# Recognition of a 2Fe-2S ferredoxin-type domain by an antibody Fv

A surface that mixes hydrocarbon, charge and exposed backbone poses a chemical problem: a partner must cover the nonpolar patches while compensating the polar groups that it removes from water. The site considered here, on a 2Fe-2S ferredoxin-type domain-containing protein from Acidobacteriota, spread all three across strands, helices and loops.

Target sequence: MFATPPAEIFEPYERLIPIEVLGRVVYVPENNVILRGFQFLDMEGISYGDFCWNGDCTNCQIRYFRPGEDRERPALSCRIRVREGMRIVGLSPHIRLRCLSGSEPPSSLTAASG

Starting antibody Fv: VH: QVQLVQSGAEVKKPGASVKVSCKASGYTFTDRGINWMRQAPGQGLEWMGWINTKSGSTTYADKFQGRVTFTLDTSISTAYMELSRLRSDDTAVYYCARENYSRGLIFDYWGQGTLVTVSS VL: DVVMTQSPLSLPVTLGQPASISCRSSQSLLVGNGNNLLHWYLQKPGQSPQLLIYLASKRASGVPDRFSGSGSGTDFTLKISRVEAEDVGVYYCMQILILPATFGQGTKLEIK

Folding the sequences together gives this model.
Amino acid sequence: MFATPPAEIFEPYERLIPIEVLGRVVYVPENNVILRGFQFLDMEGISYGDFCWNGDCTNCQIRYFRPGEDRERPALSCRIRVREGMRIVGLSPHIRLRCLSGSEPPSSLTAASG
Amino acid sequence: QVQLVQSGAEVKKPGASVKVSCKASGYTFTDRGINWMRQAPGQGLEWMGWINTKSGSTTYADKFQGRVTFTLDTSISTAYMELSRLRSDDTAVYYCARENYSRGLIFDYWGQGTLVTVSS
Amino acid sequence: DVVMTQSPLSLPVTLGQPASISCRSSQSLLVGNGNNLLHWYLQKPGQSPQLLIYLASKRASGVPDRFSGSGSGTDFTLKISRVEAEDVGVYYCMQILILPATFGQGTKLEIK
Repeated sequence: MFATPPAEIFEPYERLIPIEVLGRVVYVPENNVILRGFQFLDMEGISYGDFCWNGDCTNCQIRYFRPGEDRERPALSCRIRVREGMRIVGLSPHIRLRCLSGSEPPSSLTAASG
Repeated sequence: QVQLVQSGAEVKKPGASVKVSCKASGYTFTDRGINWMRQAPGQGLEWMGWINTKSGSTTYADKFQGRVTFTLDTSISTAYMELSRLRSDDTAVYYCARENYSRGLIFDYWGQGTLVTVSS
Repeated sequence: DVVMTQSPLSLPVTLGQPASISCRSSQSLLVGNGNNLLHWYLQKPGQSPQLLIYLASKRASGVPDRFSGSGSGTDFTLKISRVEAEDVGVYYCMQILILPATFGQGTKLEIK
């Protein structure tokens, strides 16, 4: 049985905030770096990934837009804090997020009674 | 005491538009997002999208993209949902709900619902 | 989209007996802090939905302790230990971790 997972790895937060990753809006804890937000979404995929967590390597590299800006920027996701409304448009191949693995057909919420 | 009060029931013909209002009270309107759902008669709940009440930024479910518009009038703490090019299968009760961002992202308060009937 | 599948869709129950409702998601709702971002709503006849259980297992304010939620990952259960007349309505599971927010089909609980 698994009790509370390592909540201590996330900086304290009150809110989950929306960011966009590869066209999908997902919720991640505020007050944390983007790579930690990815870890929140996929603990196993990020925890066992080849990341330095200190900016020495480039394996956590992303491309993104700050909220309300039209300029695409590179960043190390281990060094940049999440901000509500960020749009992440590119991920290093080292970043694998199962919730975004993306061949699932669209869900139908308005399906006629089944 | 938090309350969301929606505009009254509407009857529309196919091809028309409808605009439903959702007036919030009992909290700071711009602190919480507003989500819109609908429920066809005898059917389940369907999420239509949401609006950030501080920034005005919107996300629409793909099914409604291009037909629905969410707007705000923050001076009167009111959100609006407008659905265009109505069809008979748009007949439903439409709800607004306040988002609570605490851990888990819940809809803690709902409007009373607005019945929109689309018939020729 | 995350598909939420409930069973049963119709649940007739004798007053005072237990009831159980299942919800399955097409992908895991377990997040890195150990929470499951799965919520249950009850829509009583003629009313708007109301929050019942959040984070899979936590009761919302004012919800009687005969309601409990459990499960993890993709499989979740709502239980009512002793059904009362006021429990009649349609129960929905819901996720919003990944937009669009999605609901289960609903389980209509009735007193037989």

Every structure in this account was a computed model, and every binding effect was predicted from those models rather than measured. Numbering runs sequentially along each chain. Antibody residues are labelled heavy or light, and all others belong to the target. Each trial was built on, and compared with, the best design so far, called the template.

## Trial 1. Heavy Ser102→Arg and light Asn33→Asp

Heavy Ser102, in CDR-H3, only grazed Glu14, while light Asn33, in CDR-L1, hydrogen-bonded to Tyr13. The predicted consequence of substituting arginine and aspartate, respectively, was strengthened binding, and both entered the template.

The arginine formed a salt bridge with Glu14. The aspartate kept the bond to Tyr13 and lay against Ala7, Phe10 and Phe40. Either charge pairing or a closer fit of CDR-L1 could have supplied the gain, since the substitutions were not tested separately.

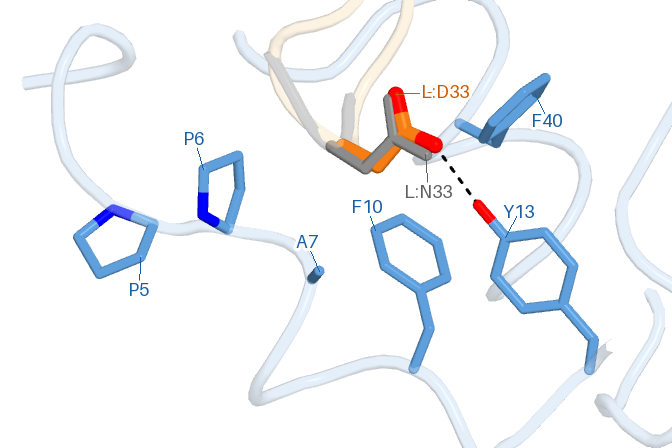
Light Asn33→Asp, with the old side chain in gray, the new one in orange, and target residues including Ala7, Phe10, Tyr13 and Phe40 in blue. These views use one predicted model apiece and draw its polar contacts as dashes; the text counts only contacts that most of the models share.

## Trial 2. Light Leu37→Tyr

Light Leu37, in CDR-L1, made marginal contact with Leu16. With tyrosine in its place, the complex was predicted to be less stable, and the template kept leucine.

The ring rested against both Leu16 and Phe40, so the contacts alone did not explain the loss. Accommodating a larger, more polar side chain may have cost more than the added packing returned.

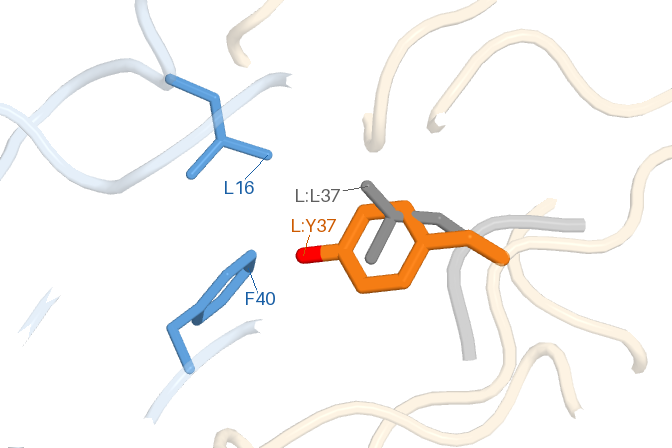
Light Leu37→Tyr beside target Leu16 and Phe40.

## Trial 3. Heavy Tyr101→Phe

Heavy Tyr101, in CDR-H3, leaned on Arg15. When phenylalanine was put there, predicted affinity held roughly level, and the template was unchanged.

The new ring met Arg15 as the old one had, suggesting that the tyrosine hydroxyl contributed little.

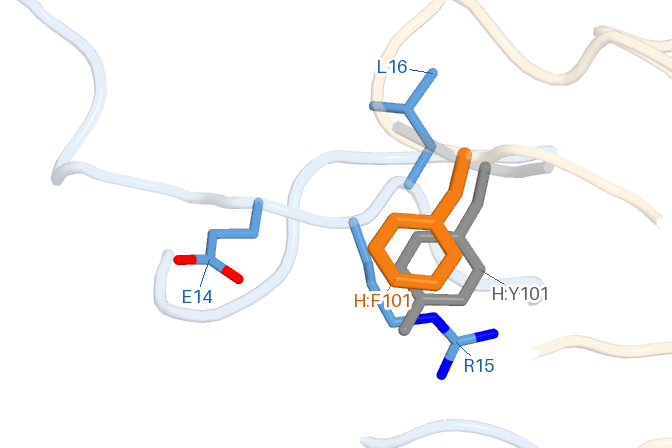
Heavy Tyr101→Phe with target Glu14, Arg15 and Leu16.

## Trial 4. Light Gln27→Phe and light Gly32→Val

In CDR-L1, light Gln27 touched Cys99 and hydrogen-bonded to its backbone, while light Gly32 shared a main-chain hydrogen bond with Phe40. The computed call for the two substitutions was that binding went sharply down, and neither was kept.

The variant could not be placed reliably on the target. Phenylalanine cannot replace an amide's hydrogen bond, and β-branched valine restricts a backbone that glycine leaves free, so either might have been responsible.

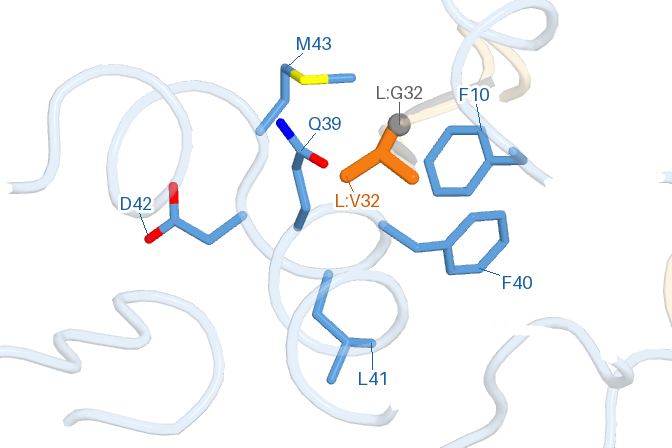
Light Gly32→Val, laid onto the template's pose near target Gln39, Phe40 and Leu41.

## Trial 5. Light Gly32→Leu

Light Gly32, the backbone partner of Phe40, was next replaced alone. The modelled consequence of leucine was greatly weakened binding, so glycine stayed.

No dependable binding geometry emerged. The loop's close approach to the target helix probably left little room for a side chain, or required backbone angles that favor glycine. By extension, the valine could have sufficed for the loss in trial 4.

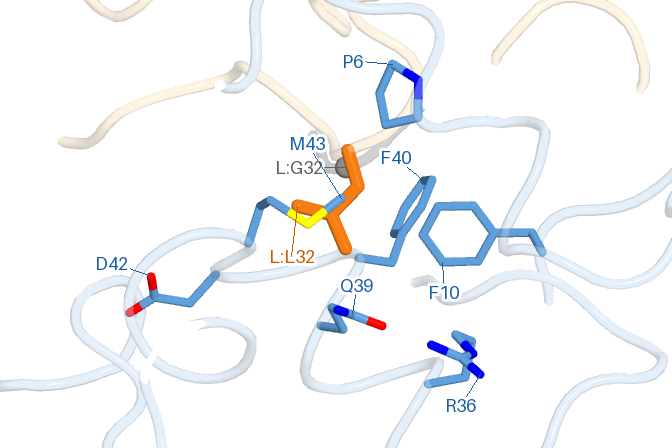
Light Gly32→Leu, superimposed on the template's pose near target Phe10, Gln39, Phe40 and Met43.

## Trial 6. Heavy Tyr101→Leu and light Gly34→Arg

Heavy Tyr101 lay against Arg15, whereas light Gly34, in CDR-L1, had no persistent target contact. Once the antibody acquired both substitutions, the complex was expected to be far less stable, and the template stood.

The modelled arrangement was too uncertain to assign contacts. A glycine can shape a loop without touching the target, which made light Gly34→Arg a plausible cause, but its effect could not be separated from removal of the heavy-chain ring.

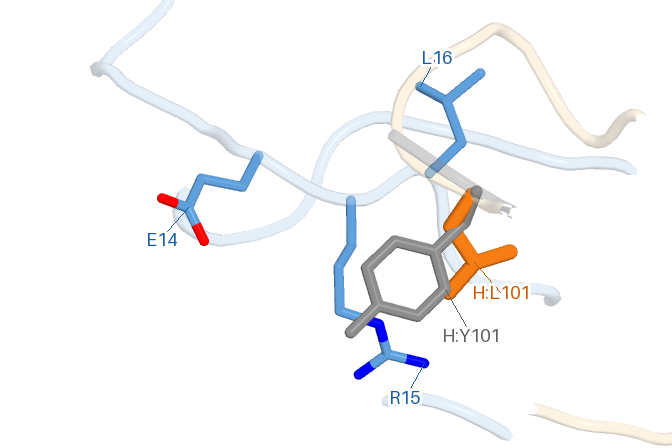
Heavy Tyr101→Leu, laid onto the template's pose beside target Glu14, Arg15 and Leu16.

## Trial 7. Heavy Gly33→Tyr

Heavy Gly33, in CDR-H1, made no consistent contact with the target. When tyrosine was introduced, predicted affinity rose, and the variant became the template.

The tyrosine settled against Pro18 and hydrogen-bonded to Glu84. Elsewhere, heavy Trp50 gained a hydrogen bond to Tyr27, and heavy Tyr101 reached Glu14. The new side chain probably filled vacant space, offering an aromatic face to the proline and a hydroxyl to the carboxylate.

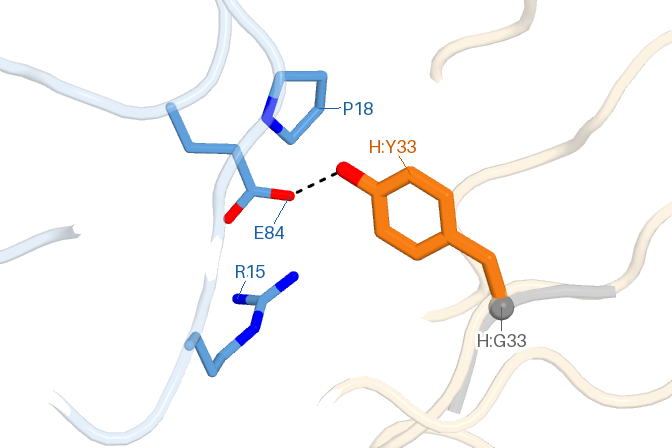
Heavy Gly33→Tyr with target Arg15, Pro18 and Glu84, the earlier antibody laid onto the new pose.

## Trial 8. Light Asp33→Leu

Light Asp33 hydrogen-bonded to Tyr13 and touched Phe40. For leucine, the prediction was that binding went steeply down, and aspartate was retained.

The model yielded no trustworthy complex. Leucine resembles aspartate in shape, but its side chain cannot form hydrogen bonds. Since asparagine and aspartate had both engaged Tyr13, that polar link appeared important despite its nonpolar surroundings.

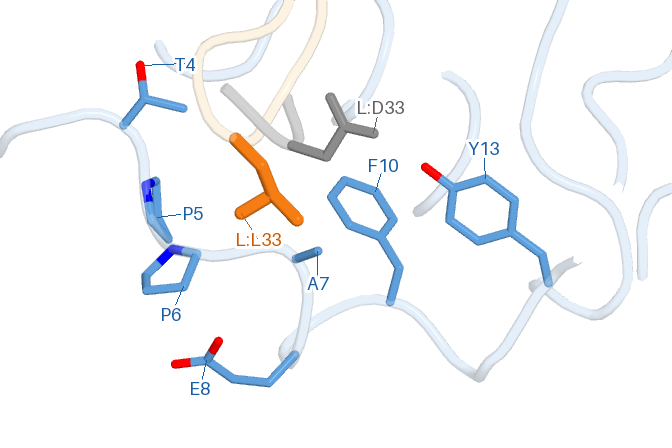
Light Asp33→Leu, overlaid on the template's pose near target Ala7, Phe10 and Tyr13.

## Trial 9. Light Leu99→Val

Light Leu99, in CDR-L3, hydrogen-bonded through its backbone to Arg24 and Val25, and packed against Val25 and Tyr27. Shortening it to valine weakened predicted binding, and the substitution was set aside.

Valine preserved both interactions with Val25 but lost those with Arg24 and Tyr27. Leucine's extra reach was probably needed to span the two side chains on that face of the target strand.

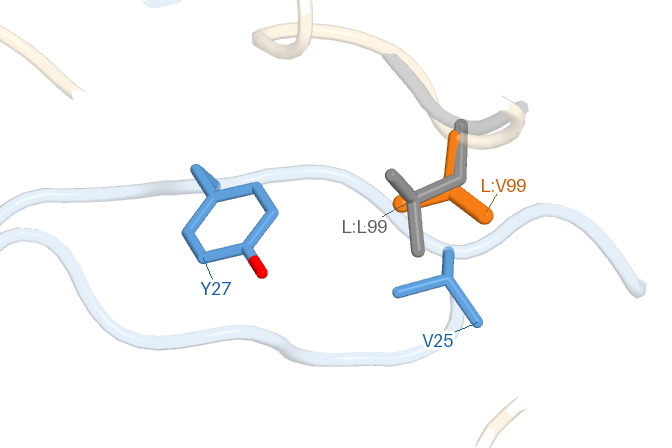
Light Leu99→Val beside target Val25 and Tyr27.

## Trial 10. Light Asp33→Ile and light Ile98→Glu

Light Asp33 engaged Tyr13 and Phe40, while light Ile98, in CDR-L3, rested on Val26 and Cys99. With both substitutions, the complex was computed to be much less stable, and neither was carried forward.

No credible placement was found. Isoleucine removed the side-chain partner for Tyr13, as leucine had in trial 8, and glutamate brought charge to a nonpolar patch. Both were plausible liabilities, in unknown proportion.

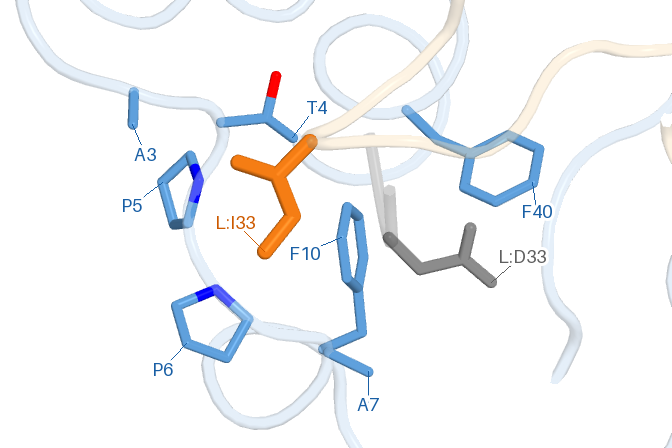
Light Asp33→Ile, laid onto the template's pose near target Ala7, Phe10 and Phe40.

## Trial 11. Heavy Tyr101→Gln

Heavy Tyr101 now lay against Glu14 and Arg15. When glutamine replaced it, predicted affinity rose markedly, and the substitution joined the template.

Glutamine hydrogen-bonded to Arg15, packed against Arg15 and Tyr27, and made a main-chain hydrogen bond with Leu16. Heavy Glu99 also gained packing and a hydrogen bond with Tyr27. A slimmer, polar side chain apparently let CDR-H3 seat more closely, outweighing a new approach between the like charges of heavy Arg102 and target Arg15.

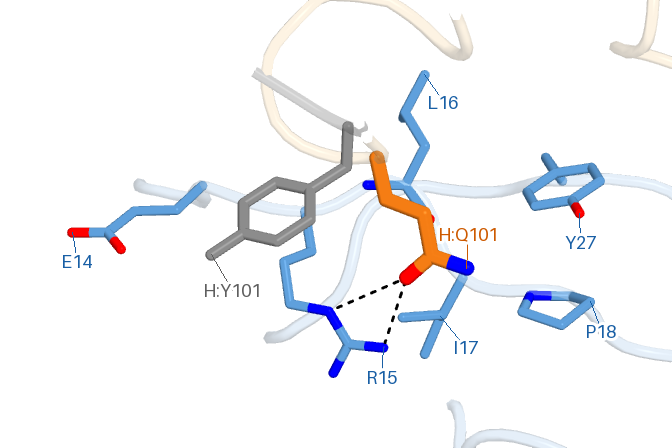
Heavy Tyr101→Gln among target residues including Arg15, Leu16 and Tyr27.

## Trial 12. Heavy Gln101→Phe and heavy Leu105→Asp

Heavy Gln101 engaged Arg15, Leu16 and Tyr27, and heavy Leu105, also in CDR-H3, covered Leu16 and Tyr27. The computed verdict on the paired substitutions was that binding went down, leaving the template as it was.

Phenylalanine kept the backbone bond to Leu16 and touched Arg15 and Pro18, but lost the Arg15 hydrogen bond and the Tyr27 contact. Aspartate retained only Tyr27, while light Leu37 took up contact with Leu16. Heavy Arg102 no longer sat against Arg15. Lost polar bonding and poorer nonpolar cover may both have contributed.

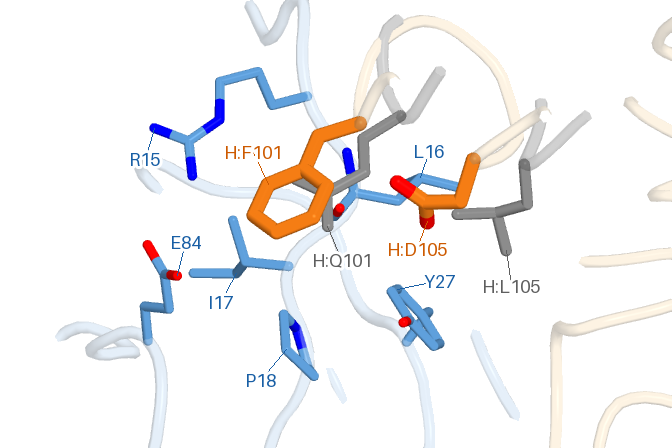
Heavy Gln101→Phe and heavy Leu105→Asp near target Arg15, Leu16, Pro18 and Tyr27.

## Trial 13. Heavy Gln101→Leu

Heavy Gln101, hydrogen-bonded to Arg15 and Leu16 and touching Tyr27, was exchanged for a hydrocarbon of similar size. The resulting complex was predicted to be less stable, so glutamine remained.

Leucine reproduced the packing against Arg15 and Tyr27 and the backbone bond to Leu16. Only the hydrogen bond to Arg15 was missing, which implied that the amide contributed beyond its shape.

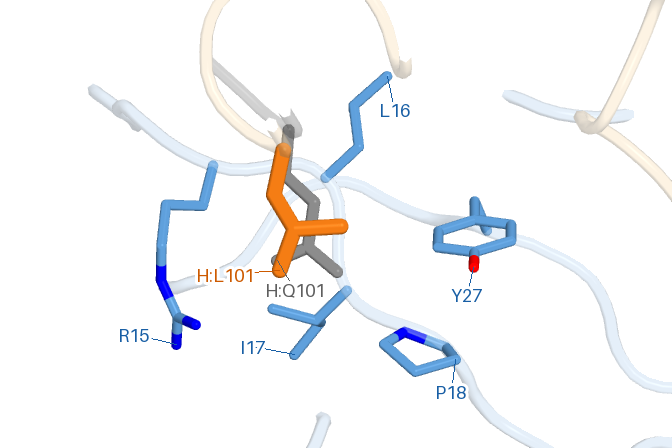
Heavy Gln101→Leu near target Arg15, Leu16 and Tyr27.

## Trial 14. Light Gly32→Ala and light Gly34→Pro

Light Gly32 bonded to the Phe40 backbone, and light Gly34 merely brushed Thr4. When alanine and proline were installed, predicted affinity fell heavily, and both glycines were kept.

The antibody shifted on the target. Alanine met Leu76 instead of Phe40, proline found no lasting partner, and light Asp33 lost contact with Phe10. A reshaped CDR-L1 was the likely cause, although neither substitution was isolated.

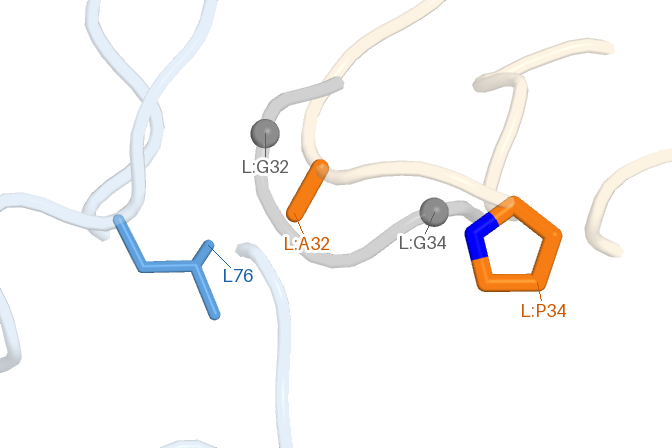
Light Gly32→Ala and light Gly34→Pro with target Leu76, the earlier antibody laid onto the new pose.

## Trial 15. Light Leu97→Val

Light Leu97, in CDR-L3, shared a main-chain hydrogen bond with Tyr27 and touched Tyr27 and Leu41. The call for valine was that predicted binding stayed about flat, and the template kept leucine.

The backbone bond survived while both packing contacts disappeared, and light Leu37 gained contact with Phe40. Either the main chain mattered most here or the new contact offset the loss.

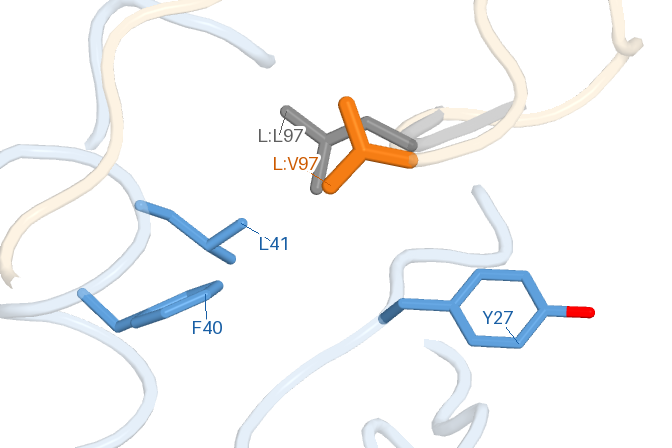
Light Leu97→Val beside target Tyr27, Phe40 and Leu41.

## Trial 16. Heavy Gly104→Pro

Heavy Gly104, in CDR-H3, scarcely reached Leu16. The predicted consequence of proline was severely weakened binding, and it was not adopted.

Proline packed against Leu16 and Tyr27, but the antibody moved. Heavy Tyr33 lost its packing with Pro18 and Glu84, and heavy Glu99 lost its hydrogen bond to Tyr27. The rigid ring probably gained local contact at the expense of the wider fit.

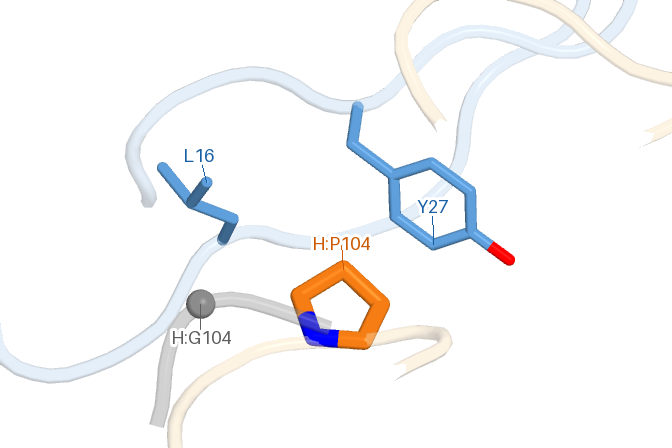
Heavy Gly104→Pro with target Leu16 and Tyr27, the earlier antibody laid onto the new pose.

## What the site favored

The best design was that of trial 11, which carried heavy Gly33→Tyr, heavy Tyr101→Gln, heavy Ser102→Arg and light Asn33→Asp. Its interface was modelled with confidence, and its predicted binding far exceeded that of the starting antibody.

Final sequence: VH: QVQLVQSGAEVKKPGASVKVSCKASGYTFTDRYINWMRQAPGQGLEWMGWINTKSGSTTYADKFQGRVTFTLDTSISTAYMELSRLRSDDTAVYYCARENQRRGLIFDYWGQGTLVTVSS VL: DVVMTQSPLSLPVTLGQPASISCRSSQSLLVGDGNNLLHWYLQKPGQSPQLLIYLASKRASGVPDRFSGSGSGTDFTLKISRVEAEDVGVYYCMQILILPATFGQGTKLEIK

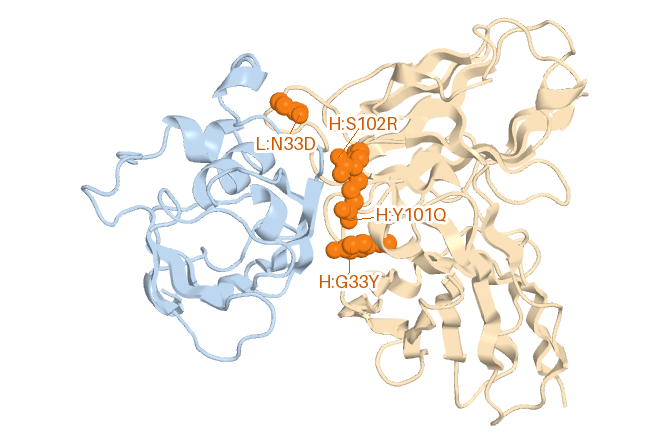
The whole final complex, with the target in pale blue, the antibody in pale orange, and side chains that differ from the start as orange spheres.

In the heavy chain, the predictions favored side chains that combined packing with hydrogen bonding: glutamine at 101 for Arg15, and tyrosine at 33 for Pro18 and Glu84. Heavy Trp50, Glu99 and Leu105 surrounded target Tyr27. Arginine at heavy 102 complemented Glu14, although its benefit was never isolated.

In the light chain, they favored glycine at 32 against the Phe40 backbone, a small hydrogen-bonding residue at 33 for Tyr13, and leucine's reach at 99. Light residues 97 and 99 held the target strand through main-chain bonds, with valine tolerated at 97.

The predictions disfavored aliphatic side chains at light 32 and 33, tyrosine at light 37, and proline at heavy 104. Replacing light Gly34 or putting charge at light 98 or heavy 105 was suspect only from paired substitutions. Added contact was no guarantee of improvement, and appeared most useful when the existing hydrogen bonds and binding orientation were preserved.